# Design review: a nanobody against a MoaD/ThiS family protein

Charged and polar side chains are comfortable in water, and a binder that covers them must make up for the water it displaces. That is the problem at this site on a MoaD/ThiS family protein from a Dehalococcoidia bacterium, where helices and loops mix many carboxylates with a few basic and nonpolar groups.

Target sequence: MLNAACVDSEGLVEKNVKVKLPLLLRKFAGGQEVVEVAGYDITECLGNLTAQFPGLRRWLFTKQGEVATYVRLFINRRQASVDAELKDGDELLILIAVSGG

Starting nanobody: QVQLVESGGGSVQAGGSLRLSCAASGYTISKLTIGWFRQAPGKEREGVAALYIRYERKYYADSVKGRFTVSLDNAKNTVYLQMNSLKPEDTALYYCAAQIIPTSYYLEPEYYDYWGQGTQVTVSA

All structures and binding outcomes here are predicted, and none has been measured. Residues are numbered sequentially along each chain, without an antibody numbering scheme. Each design is made from and compared with the parent, the best design so far.

## S104G

Binder Ser104, in CDR3, hydrogen-bonds to target Glu14 and Asn48. Introducing S104G greatly lowers predicted affinity.

Glycine keeps only the backbone bond to target Asn48, and a few contacts elsewhere lapse. The serine hydroxyl probably matters, though added loop flexibility could contribute.

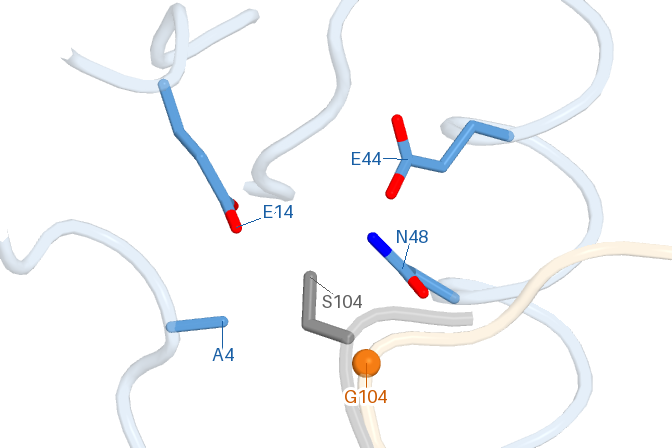
S104G near target Glu14, Glu44 and Asn48, with the old side chain gray, the new residue orange and target residues blue. The close-ups each come from a single predicted structure, whose polar contacts are dashed; the text follows the consensus of the predictions, so the two can differ.

## S104R+Y105L

Binder Ser104 changes along with Tyr105, which rests against target Ala51. With S104R+Y105L, the modelled complex seems far more loosely bound.

Arg104 forms a salt bridge to target Glu14, while Leu105 finds no lasting partner. The new charge pair apparently cannot make up for losing the small hydroxyl, the aromatic ring, or both.

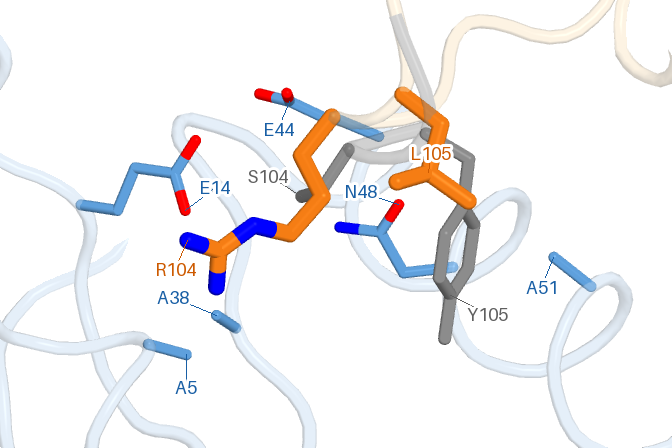
S104R+Y105L near target Glu14, Asn48 and Ala51.

## R54E+I100S

Arg54 in CDR2 forms salt bridges with target Asp41 and Asp83, and Ile100 in CDR3 lies against target Gly65. With R54E+I100S, computed affinity falls sharply.

Glu54 puts a negative charge beside target Asp41, and Ser100 only grazes the surface. Repulsion is a likely cause, though the two mutations are not separated.

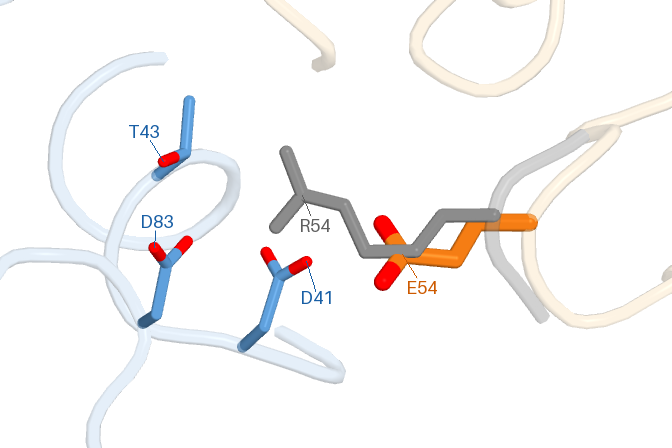
R54E near target Asp41, Thr43 and Asp83.

## I101W+T103E

In CDR3, Ile101 nestles among target Arg57, Phe61 and Gly65, while Thr103 covers target Gly47. I101W+T103E is a large predicted loss for binding.

The binder can no longer be placed reliably, so its contacts offer no explanation. Either larger side chain may be too much for a close fit.

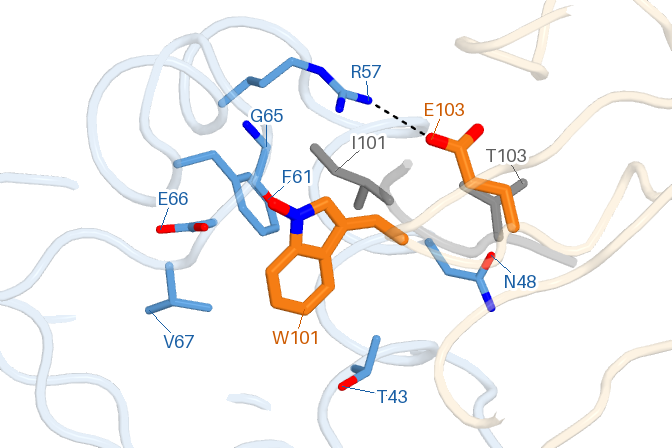
I101W+T103E near target Asn48, Arg57, Phe61 and Gly65.

## Y59D+Y111W

Tyr59 in CDR2 touches target Cys6 and Asp8, and Tyr111 in CDR3 touches target Ala51. For binding to the target, Y59D+Y111W is predicted to be harmful.

Trp111 still reaches target Ala51, but Asp59 disengages. Trading a ring for a carboxylate near an acidic loop is plausibly the costlier change.

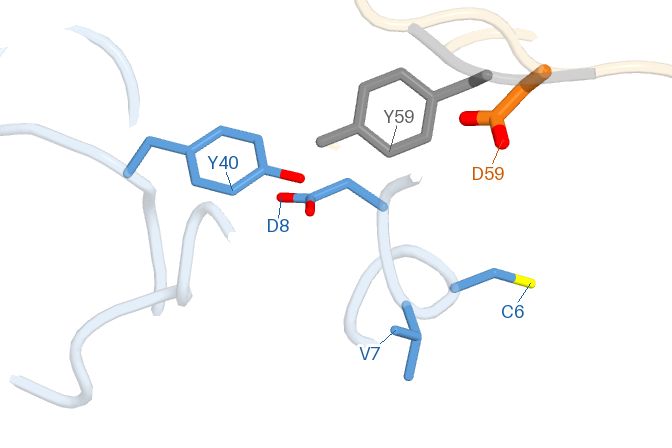
Y59D near target Cys6, Asp8 and Tyr40.

## I100R+S104G

This design replaces binder Ile100, next to target Gly65, and the Ser104 hydroxyl that bonds to target Glu14 and Asn48. Under I100R+S104G, expected affinity goes down steeply.

Arg100 leans on target Gln64, Gly104 retains only its backbone bond, and binder Asp113 loses its salt bridge to target Arg57. S104G alone is already very costly, so little can be inferred about Arg100.

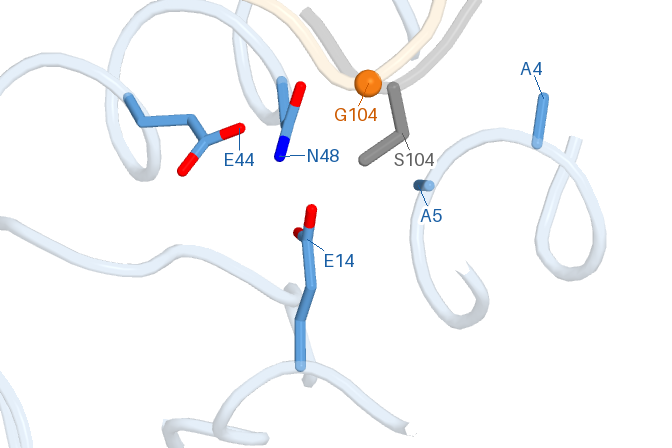
S104G near target Glu14, Glu44 and Asn48.

## R57K+Y105E

Binder Arg57, in CDR2, lies along target Leu12 and Tyr40 and pairs with target Glu44; binder Tyr105 meets target Ala51. Introducing R57K+Y105E lowers predicted affinity by a wide margin.

Lys57 pairs with target Asp8 instead, and Glu105 makes no stable contact. The missing ring may again be responsible, although the lysine could share the blame.

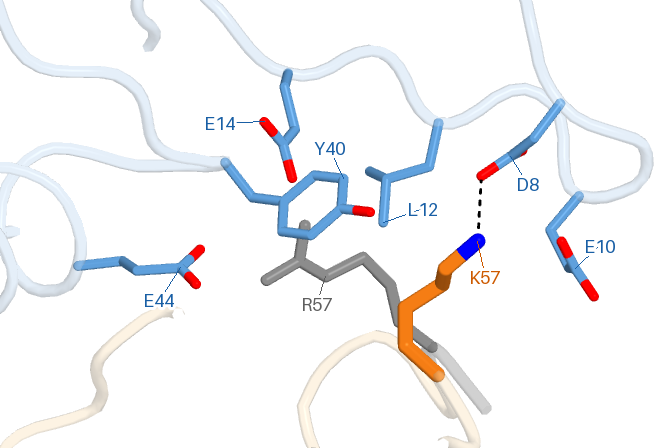
R57K near target Asp8, Leu12, Tyr40 and Glu44.

## Y52R

The parent is still the starting nanobody, whose CDR2 Tyr52 just brushes target Asp41 and Glu44. With Y52R, the modelled complex seems more tightly bound, and this design becomes the parent.

Arg52 forms salt bridges to both carboxylates. A long, positive side chain probably exploits charges that the neutral tyrosine hardly engages.

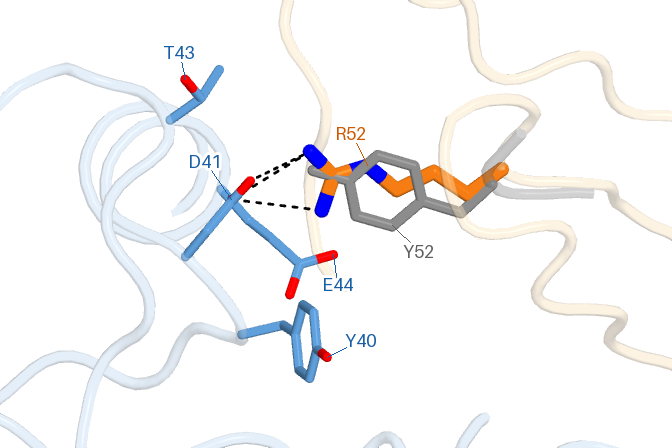
Y52R near target Tyr40, Asp41, Thr43 and Glu44.

## R57S+E110Q

Binder Arg57 now touches target Leu12 and hydrogen-bonds to its backbone, while Glu110 in CDR3 has no regular target partner. With R57S+E110Q, computed affinity rises, and both mutations carry forward.

Ser57 still touches target Leu12, and binder Tyr59 settles against target Gly11. The benefit might come from a resettled CDR2 or from less negative charge facing an acidic target.

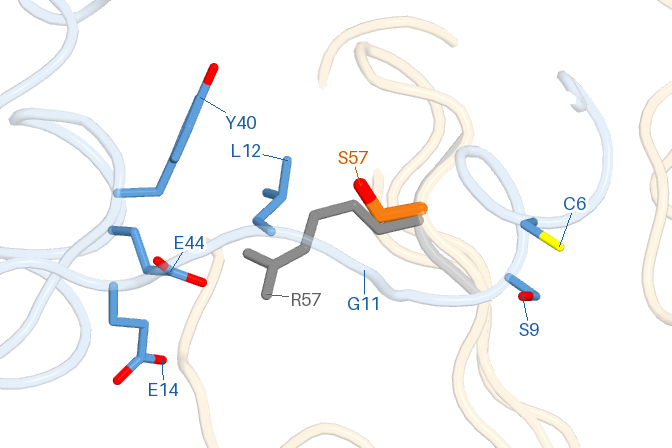
R57S near target Gly11, Leu12, Tyr40 and Glu44.

## S57R+Y111R

Binder Ser57 contacts target Leu12, and binder Tyr111 contacts target Ala51. S57R+Y111R is a predicted loss for binding.

Both arginines keep those contacts, and binder Arg57 adds target Tyr40, but binder Tyr59 leaves target Gly11. That shift or the missing ring at 111 could account for the result.

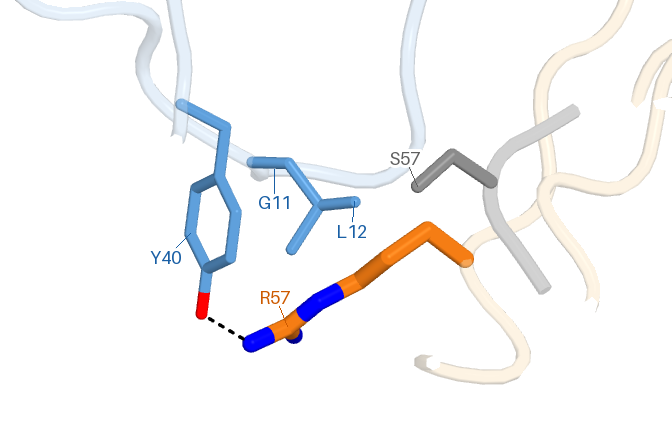
S57R near target Gly11, Leu12 and Tyr40.

## T33V+L107F

Neither Thr33 in CDR1 nor Leu107 in CDR3 consistently touches the target. For binding, T33V+L107F is predicted to be beneficial, and both mutations join the parent.

The new residues also stay off the target. Binder Tyr105 gains contact with target Asn48, while binder Arg52 loses its bridge to target Glu44 and binder Ile100 leaves target Gln64. These changes do not clearly explain the gain; better internal support for the loops is one possibility.

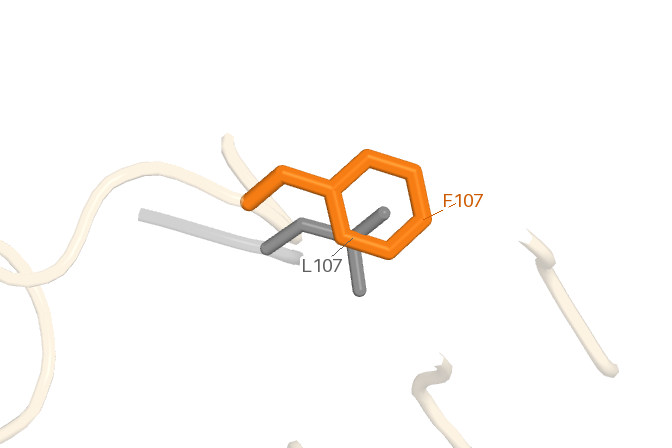
L107F, with no target residue near enough to be drawn.

## Y55F+Y106F

Tyr55 in CDR2 sits against target Leu12, Tyr40 and Asp41, hydrogen-bonding to the last. Tyr106 in CDR3 hydrogen-bonds to target Glu44. Under Y55F+Y106F, expected affinity holds about steady, and the parent is retained.

Both bonds disappear, while Phe55 stays against target Leu12 and Tyr40. Those bonds may be worth little more than the bonds to water they replace.

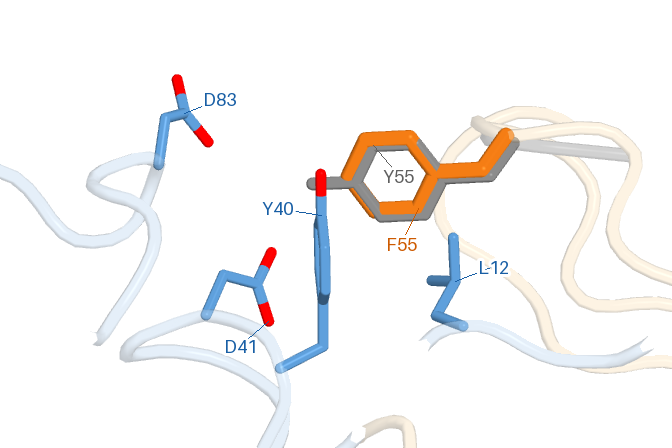
Y55F near target Leu12, Tyr40 and Asp41.

## S57R+K58P

Binder Ser57 touches target Leu12, and its neighbor Lys58 shares a backbone hydrogen bond with target Glu10. Introducing S57R+K58P keeps predicted affinity roughly unchanged, so the parent stays.

Binder Arg57 maintains the Leu12 contact, while Pro58 loses the bond and only skims target Glu10. Unless the effects cancel, this stretch appears tolerant, hinting that Y111R drives the earlier S57R+Y111R loss.

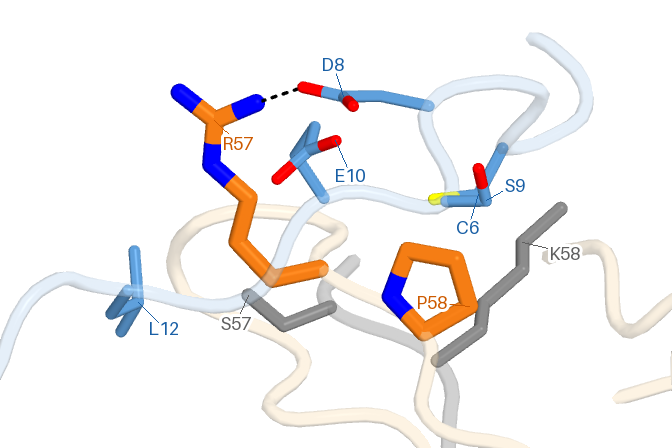
S57R+K58P near target Asp8, Glu10 and Leu12.

## Y27T+P102S

Tyr27 in CDR1 rests on target Gln64 and bonds to its backbone, and Pro102 in CDR3 presses against target Thr43. With Y27T+P102S, the modelled complex seems more loosely bound.

Thr27 loses its hold and Ser102 makes only glancing contacts, although binder Arg52 regains its bridge to target Glu44. Lost packing or a floppier CDR3 may outweigh that bridge.

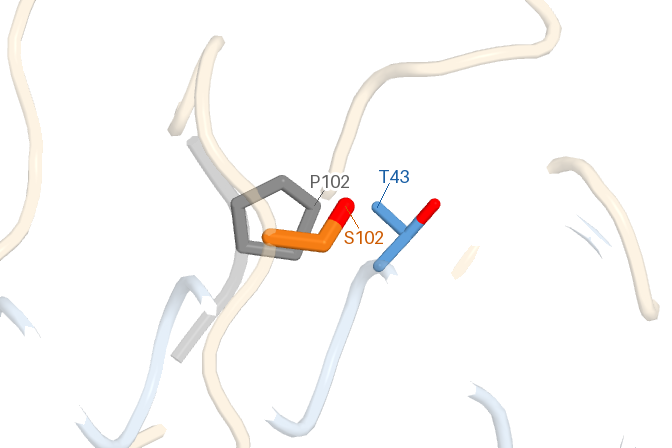
P102S near target Thr43.

## R52H+T103N

Binder Arg52 pairs with target Asp41, and binder Thr103 sits over target Gly47. With R52H+T103N, computed affinity falls a long way.

Asn103 spreads across target Gly47, Asn48 and Ala51, but His52 forms no salt bridge and other CDR2 contacts fade. Histidine, shorter and mostly neutral, is probably a poor substitute for arginine, though Asn103 may also cost something.

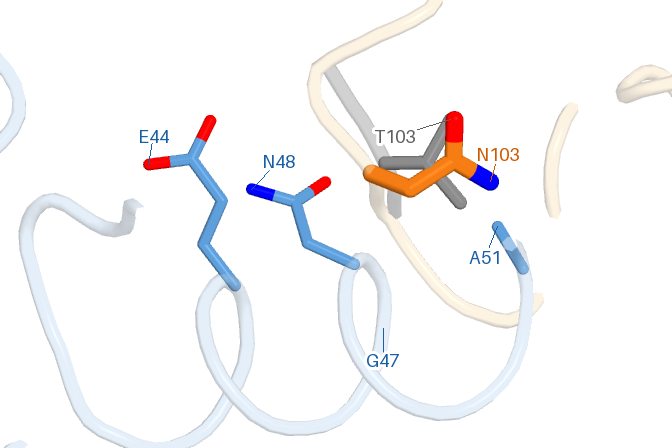
T103N near target Gly47, Asn48 and Ala51.

## R52E+Y105E

Binder Arg52 bridges to target Asp41, while binder Tyr105 lies across target Asn48 and Ala51. R52E+Y105E is a severe loss for predicted binding.

Glu52 disengages and Glu105 scarcely reaches target Asn48. Binder Arg54 picks up target Asp41, but binder Lys31 loses its bridge to target Glu66. The acidic surface likely repels the added carboxylates.

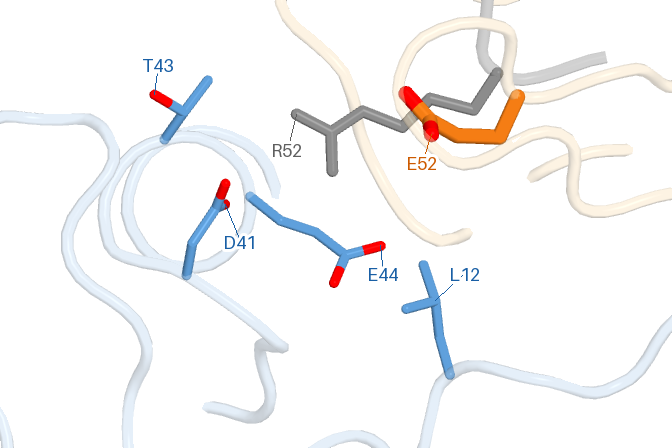
R52E near target Asp41, Thr43 and Glu44.

## Y105D

Binder Tyr105, against target Asn48 and Ala51, now changes alone. For binding to the target, Y105D is predicted to be harmful.

Asp105 holds no lasting contact. This suggests that the ring's cover of the helix matters, consistent with the paired designs carrying leucine or glutamate here.

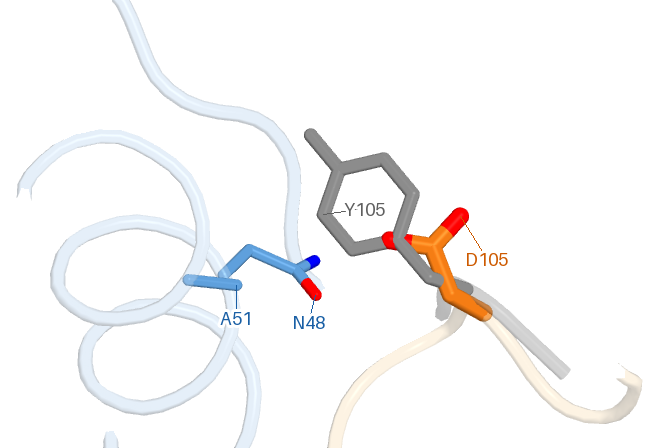
Y105D near target Asn48 and Ala51.

## The resulting nanobody

The best design carries T33V+Y52R+R57S+L107F+E110Q. It is predicted to bind far better than the starting nanobody, and its interface is modelled with confidence.

Final sequence: QVQLVESGGGSVQAGGSLRLSCAASGYTISKLVIGWFRQAPGKEREGVAALRIRYESKYYADSVKGRFTVSLDNAKNTVYLQMNSLKPEDTALYYCAAQIIPTSYYFEPQYYDYWGQGTQVTVSA

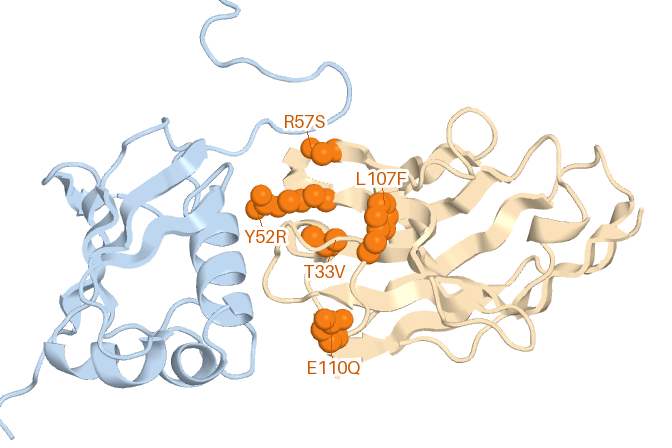
The whole final complex, with the target pale blue, the binder pale orange and side chains that differ from the start as orange spheres.

## What this target wants from a binder

The predictions favor positive charge in CDR2, with binder Arg52 facing target Asp41 and binder Arg54 facing target Asp83. In CDR3 they favor a small hydroxyl at 104 for target Glu14 and Asn48, and an aromatic ring at 105 over target Asn48 and Ala51. Single mutations support the choices at 52, 104 and 105.

Paired mutations give weaker support for keeping the binder's compact Ile101, Pro102 and Thr103, and its rings at 27, 59 and 111. Ser57 with Gln110, and Val33 with Phe107, are favored as pairs. The hydroxyls of binder Tyr55 and Tyr106 appear dispensable.

The predictions argue against acidic residues at binder positions 52, 54, 59 and 105, glycine at 104, and enlarging 101 and 103 together. They also caution against giving up an existing close fit for a new salt bridge.